An arginine on a helix of the target, a glutaredoxin family protein from a Planctomycetota bacterium, sits among the leucines and glutamates that a nanobody meets here. The structures and binding effects that follow are all computed rather than measured, so they may be mistaken.

The target sequence: MKVLLYTRRGCHLCERVEEMLAFHAPTAVTMDVGTSPDLEHLFGTRVPVLEVNGRIAAEGQIDEQELLWHLGRPGTGAPTETKT

The starting nanobody: EVQLVESGGGLVEAGGSLRLSCVASGLTSSFNVMAWFRQVPGQEREFVSHIESGDGKTYYADSVKGRFTISRDNAKNAMYLQMNELKPDDTAVYYCAALSTSWDYYGTVTIQFFWGQGTQVTVSS

Predicted structure:
């Protein structure tokens, strides 16, 4: 599974997703959009932008349940089910 | 080798319309994003619009929002920019761009932009 997160320095939403990825997908790669004017123009106002297996999967406010869904971890985040 | 070829530029009167096309060819058959940028000589390149490969989500610069429409034809590996209500300020060279991400065996990601040669759009008052 190939996970890439487009980020920006000082972005609180980005920091939250980075922390979740460090725990759930430690091989995920981050890319600071500030290092490239072209990336800044494409993604700068939308960060964090999550790419999974070459496709843009989620952006902006990405909670842990949504992140785990994109990572293929349904055993930890199955929606609407009662845990018993 | 990836090649992007733009077409559809030309001279048009203010208020008129043009449709730009970009056809991609080469060894890679998929891009994460395809985009349009424009540049006036002596100025920095300006983002215009892009479209994402997965769900086809579209984005526009504020200066063109509501006037320009980006679309994609996956069967032809082509992207289009419909430009309506053109203004003299839209005069520029328009470039097609594509973003690709590739991963090596060690998990290193390479982010690569491919650029076309540009097509001139001139809007007369």
């Amino acid at each position: 599974m190939k996970v890439l997160l487009y980020t920006r320095r000082g972005c609180h939403l980005c920091e939250r997703v980075e922390e979740m990825l460090a725990f759930h997908a430690p091989t995920a790669v981050t890319m600071d959009v500030g290092t490239s004017p072209d990336l800044e123009h494409l993604f700068g106002t939308r960060v964090p932008v999550l790419e999974v297996n070459g496709r843009i999967a989620a952006e902006g406010q990405i909670d842990e349940q949504e992140l785990l869904w994109h990572l293929g971890r349904p055993g930890t985040g199955a929606p609407t089910e009662t845990k018993t | 080798e990836v090649q992007l070829v733009e077409s559809g530029g030309g001279l048009v009167e203010a208020g008129g319309s043009l449709r730009l096309s970009c056809v991609a060819s080469g060894l890679t058959s998929s891009f994460n994003v395809m985009a349009w940028f424009r540049q006036v000589p002596g100025q920095e390149r300006e983002f215009v619009s892009h479209i994402e490969s997965g769900d086809g989500k579209t984005y526009y610069a504020d200066s063109v929002k509501g006037r320009f429409t980006i679309s994609r034809d996956n069967a032809k590996n082509a992207m289009y920019l419909q430009m309506n209500e053109l203004k003299p300020d839209d005069t520029a060279v328009y470039y097609c761009a594509a973003l690709s991400t590739s991963w090596d065996y060690y998990g290193t990601v390479t982010i690569q932009f491919f650029w076309g040669q540009g097509t001139q759009v001139t809007v007369s008052s």

Residues are numbered sequentially along each chain, not by an antibody scheme, which makes that arginine R46. Every swap is in the binder. Each mutant is built from and compared with the working design, the best so far, and its swaps are kept only if it does better.

Y59R changes a CDR2 tyrosine that lies against the target's R46 and hydrogen-bonds to it and to the target's E59. As modeled, the swap appears to impair binding. The arginine still touches R46 but makes neither bond, and the binder's R45 loses its salt bridge to the target's D38. Placing one positive charge beside another probably adds to the cost.

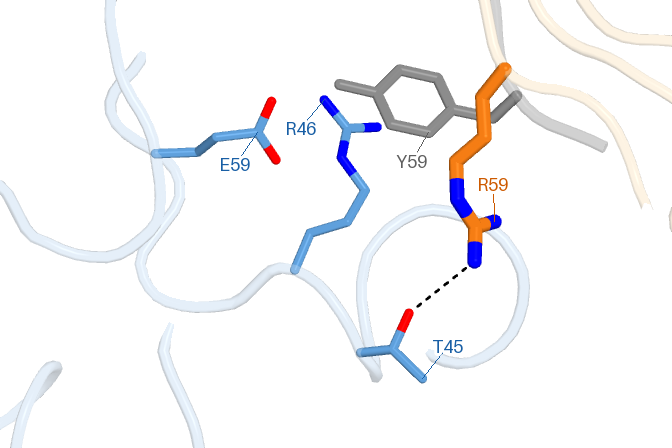
Y59R near the target's T45, R46 and E59, with the old side chain gray, the new one orange and target residues blue. Each close-up shows one of several predicted models, with close polar atoms joined by dashes; the description keeps to bonds found in a majority of the models.

L99V shortens a CDR3 leucine resting on the target's F43. This seems not to matter for predicted binding. Valine only grazes the target's L42, and the binder's N32 loses a hydrogen bond to the backbone of target G54, so a smaller hydrophobic residue is apparently tolerated.

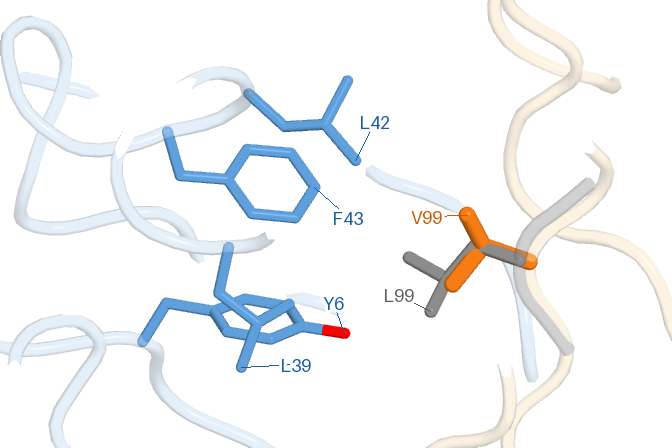
L99V amid the target's Y6, L39, L42 and F43.

S53I+F113M alters a CDR2 serine that skims the target's G54 and a CDR3 phenylalanine covering its D38, L39 and L42. With this pair, predicted affinity increases, and the mutant becomes the working design. I53 finds no lasting contact, M113 keeps only D38, and the binder's N32 loses its bond to G54. The contacts do not explain the gain, and neither swap can be credited alone.

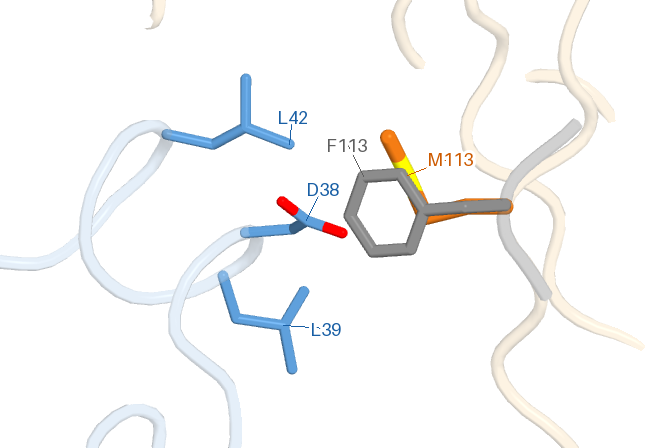
F113M beside the target's D38, L39 and L42.

H50M+T101K replaces two hydrogen-bonding residues. In CDR2, H50 bonds to the target's R46 and touches L42, while in CDR3, T101 bonds to and lies against the target's E51. The modeled result is severely impaired binding. M50 retains only L42, K101 reaches the target's L4 and forms a salt bridge with E51, and the binder's I111 leaves L4. The new charge pair seems a poor substitute for the original bonds, though either swap could be responsible.

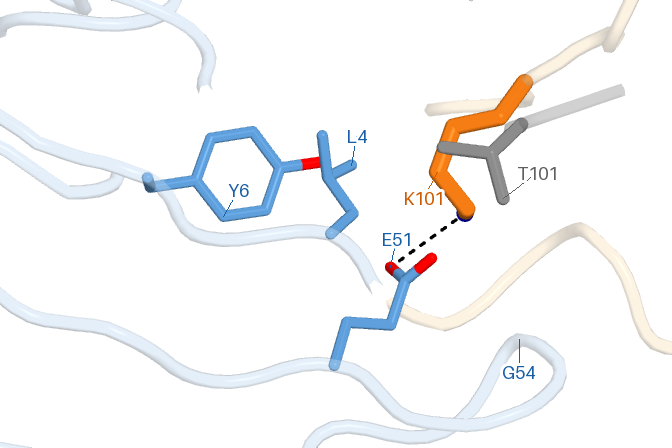
T101K with the target's L4, Y6, E51 and G54.

Y59H revisits the tyrosine bonded to the target's R46 and E59. The swap seems to make little difference in the prediction. Histidine gives up the bond to E59 but still lies against R46 and bonds to it, suggesting that the arginine is the more important partner.

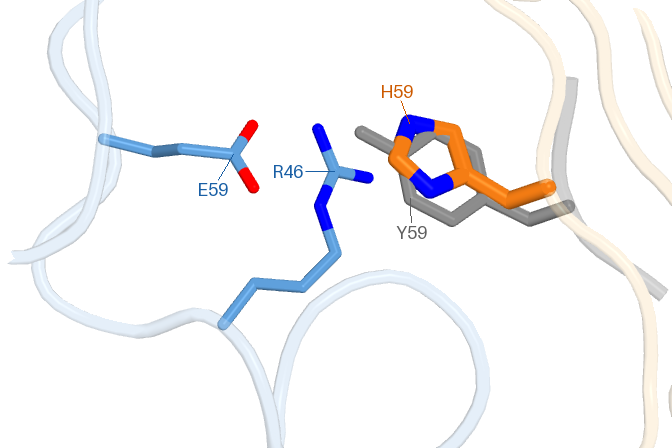
Y59H facing the target's R46 and E59.

V33S+K57T exchanges a CDR1 valine touching the target's F43 and a CDR2 lysine in a salt bridge with its E59. Affinity is expected to stay put. Neither new residue keeps hold of the target, so both old contacts look dispensable.

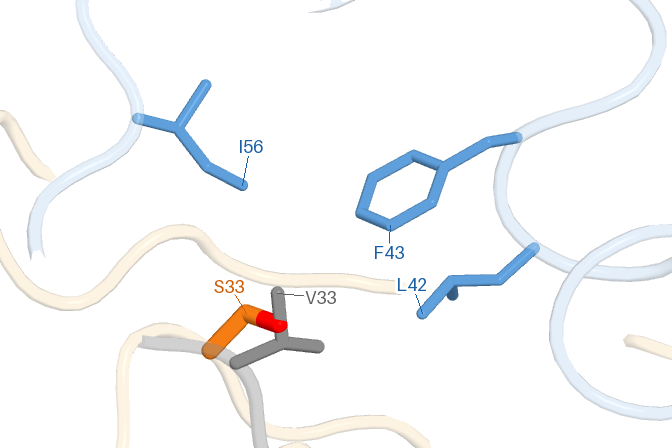
V33S near the target's L42, F43 and I56.

T101L+I111L changes the threonine bonded to the target's E51 and a CDR3 isoleucine lying on its L4 and M31. In the model, the pair appears to weaken binding. L101 touches L4 and E51 but has no hydroxyl to bond with, and L111 trades L4 for the target's L39. The missing hydrogen bond is a plausible cause, but the shift at 111 may contribute.

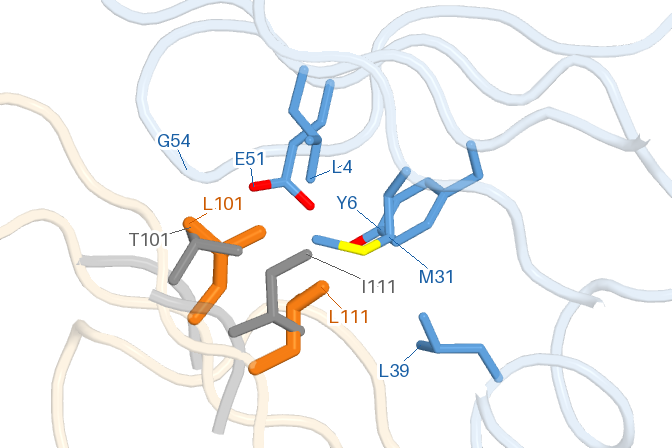
T101L+I111L among the target's L4, Y6, M31, L39, E51 and G54.

F31I replaces a CDR1 phenylalanine that has no persistent contact with the target. The swap seems to help predicted binding and joins the working design. Isoleucine makes no persistent contact either, so any benefit is presumably indirect, perhaps through the shape of the loop.

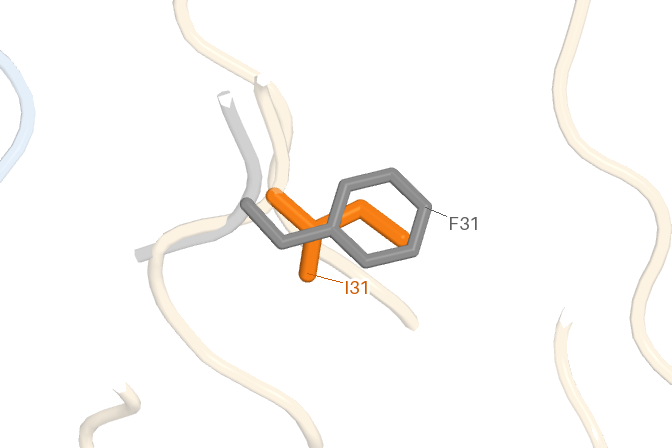
F31I, with no target residue close enough to be drawn.

W103Y shrinks a CDR3 tryptophan spread over the target's K2, V3, L4 and V29. Predicted affinity decreases. Tyrosine reaches only K2, probably because a single ring cannot cover this largely hydrophobic strand surface as the double ring does.

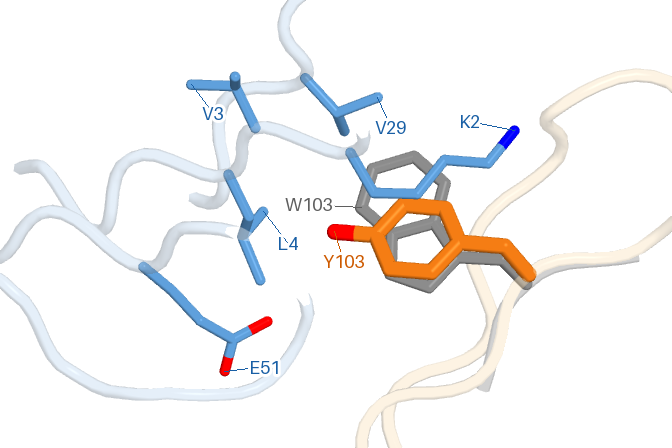
W103Y by the target's K2, V3, L4, V29 and E51.

A35W enlarges a CDR1 alanine that just brushes the target's L42. What is modeled here is a heavy loss of binding. The mutant cannot be placed reliably on the target, so its contacts are unknown. Most likely there is no room for so bulky a side chain.

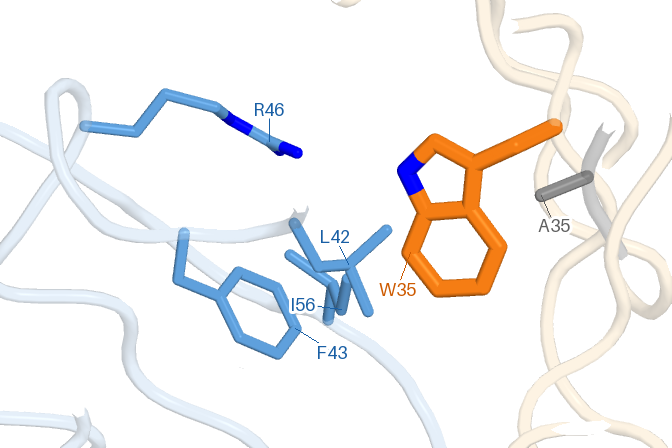
A35W and the target's L42, F43, R46 and I56.

E52I removes a CDR2 glutamate that forms a salt bridge with the target's R46, touches I56 and sits near the like-charged E59. This seems to leave computed binding about where it was. Isoleucine keeps I56, and the binder's Y59 now lies against the target's E59. Relief from repulsion may offset the lost salt bridge.

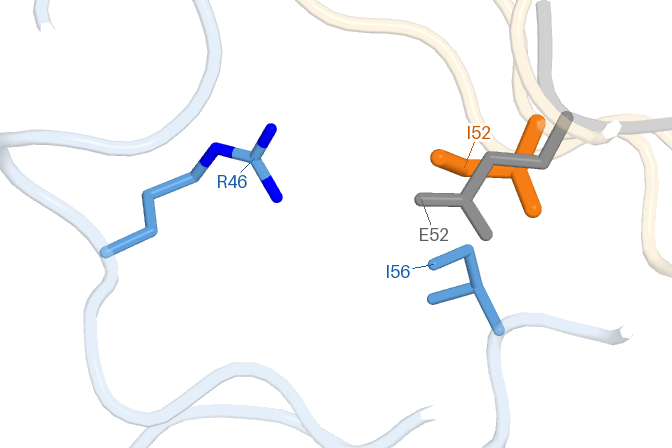
E52I next to the target's R46 and I56.

L99P acts on the leucine that by now touches the target's L39, L42 and F43. Affinity is predicted to fall sharply. Proline keeps only L42, and although the binder gains some contacts elsewhere, its T101 parts from the target's E51 and its I111 from L4. Since valine was tolerated, proline's rigid backbone is a likelier culprit than its size.

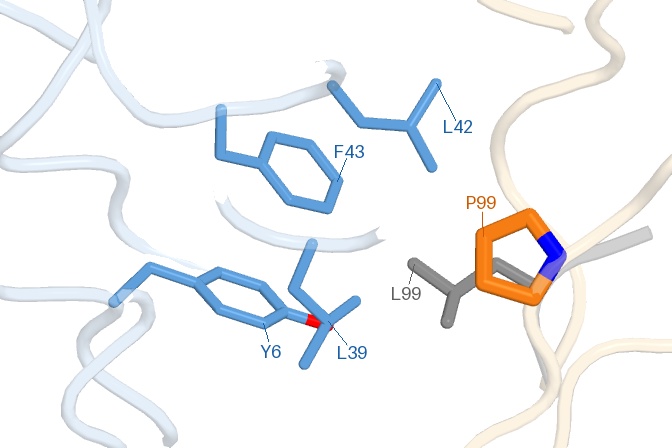
L99P surrounded by the target's Y6, L39, L42 and F43.

E52D+I111V trims both the glutamate that meets the target's R46 and I56 and the isoleucine on its L4 and M31. The modeled pair appears to impair binding. D52 keeps the salt bridge and the repulsion from the target's E59 but loses I56. V111 retains only M31, while the binder's V109 picks up L4. Shorter reach at either position could account for the decline.

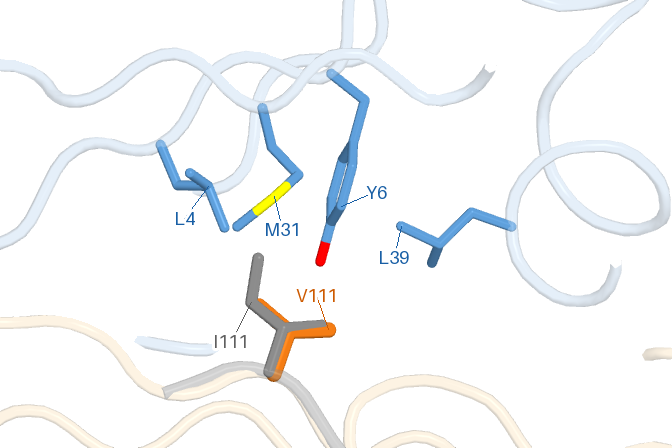
I111V near the target's L4, Y6, M31 and L39.

N32V replaces a CDR1 asparagine hydrogen-bonded to the target's E51. It seems to help binding in the prediction and is carried into the working design. Valine nestles against the target's E51, G54 and I56, although the binder's W103 lets go of L4. A snug nonpolar fit here is apparently worth more than the bond.

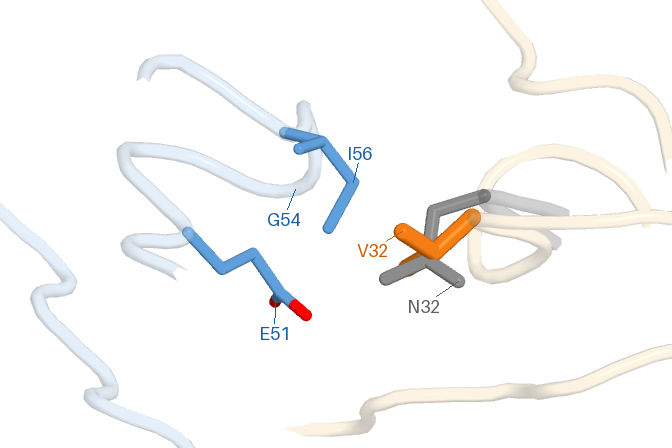
N32V against the target's E51, G54 and I56.

E52S+I111Y again changes the glutamate at the target's R46 and I56 and the isoleucine at its L4 and M31. Expected affinity drops steeply. S52 bonds to R46 and keeps I56, while Y111 leaves L4, touches the target's M31 and L39, and bonds to its S36. The binder's V33 and H50 gain contacts, but its V32 loses I56 and its F47 loses the target's H41 and L42. The large tyrosine may shift the whole binder, though its effect cannot be separated from the serine's.

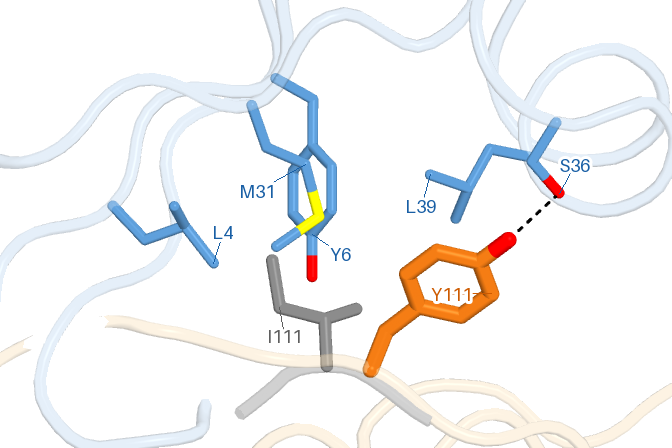
I111Y with the target's L4, Y6, M31, S36 and L39.

Y59E puts an acid in place of the tyrosine bonded to the target's R46 and E59. Modeling suggests that this weakens binding. The glutamate touches R46 without bonding to it and brings a like charge close to the target's E59. The binder's W103 regains L4, but its F47 loses H41. Across the swaps at this position, a polar ring that bonds to R46 seems preferable to either charge.

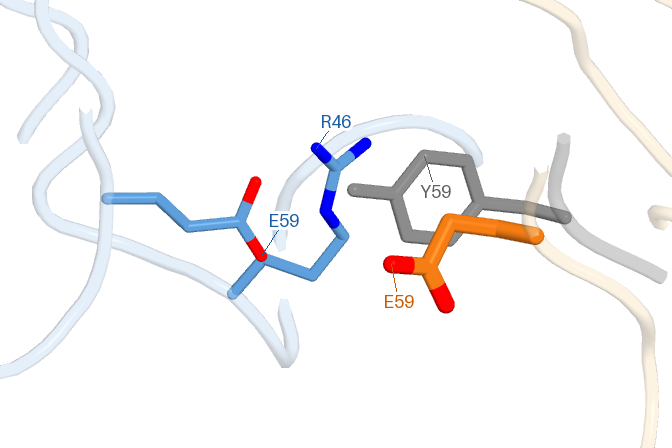
Y59E alongside the target's R46 and E59.

T101I changes only the threonine that touches and bonds to the target's E51. It seems to hurt predicted binding badly. Isoleucine abandons E51 for the target's L4, while the binder's I111 loses L4 and its V33 loses F43. Lysine, leucine and isoleucine all move onto L4 and all lack threonine's hydroxyl, which suggests that a small hydrogen-bond donor is what fits.

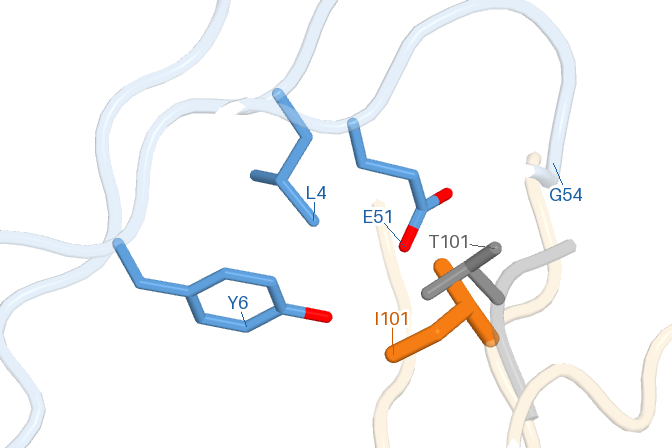
T101I among the target's L4, Y6, E51 and G54.

The best design overall carries F31I+N32V+S53I+F113M. It is predicted to bind far better than the starting nanobody, with a confidently modeled interface.

Its sequence: EVQLVESGGGLVEAGGSLRLSCVASGLTSSIVVMAWFRQVPGQEREFVSHIEIGDGKTYYADSVKGRFTISRDNAKNAMYLQMNELKPDDTAVYYCAALSTSWDYYGTVTIQMFWGQGTQVTVSS

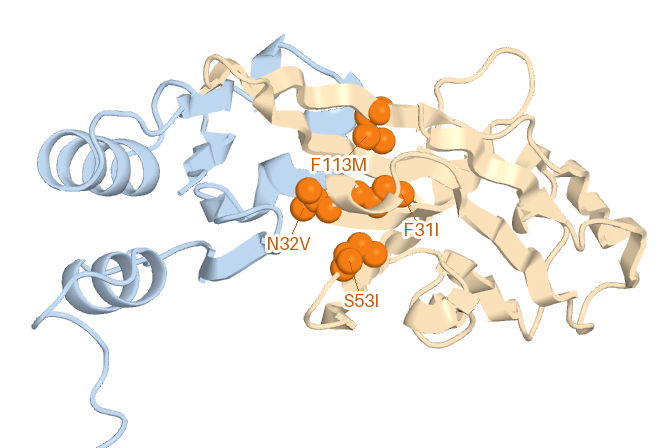
The final complex, with the target pale blue, the binder pale orange and the side chains that differ from the start as orange spheres.

On the target's strands, the predictions favor a small hydroxyl at binder position 101 for E51, a compact hydrophobic residue at 32 for E51, G54 and I56, and a broad tryptophan at 103 over K2, V3 and V29. Isoleucine at 111, spanning the target's L4 and M31, is the safest choice, although it was never changed alone.

On the helical side, they favor a hydrogen-bonding ring at binder position 59 for the target's R46, with H50 probably worth keeping too, and leucine or valine at 99 near L42 and F43. The binder's framework completes this face, with F37 and F47 on the target's H41 and L42, and R45 and W115 on D38, none of them tested by a swap. Salt bridges from binder positions 52 and 57 look optional. The predictions argue against bulk at 35, proline at 99, a charge at 59, a smaller ring at 103 and loss of the hydroxyl at 101.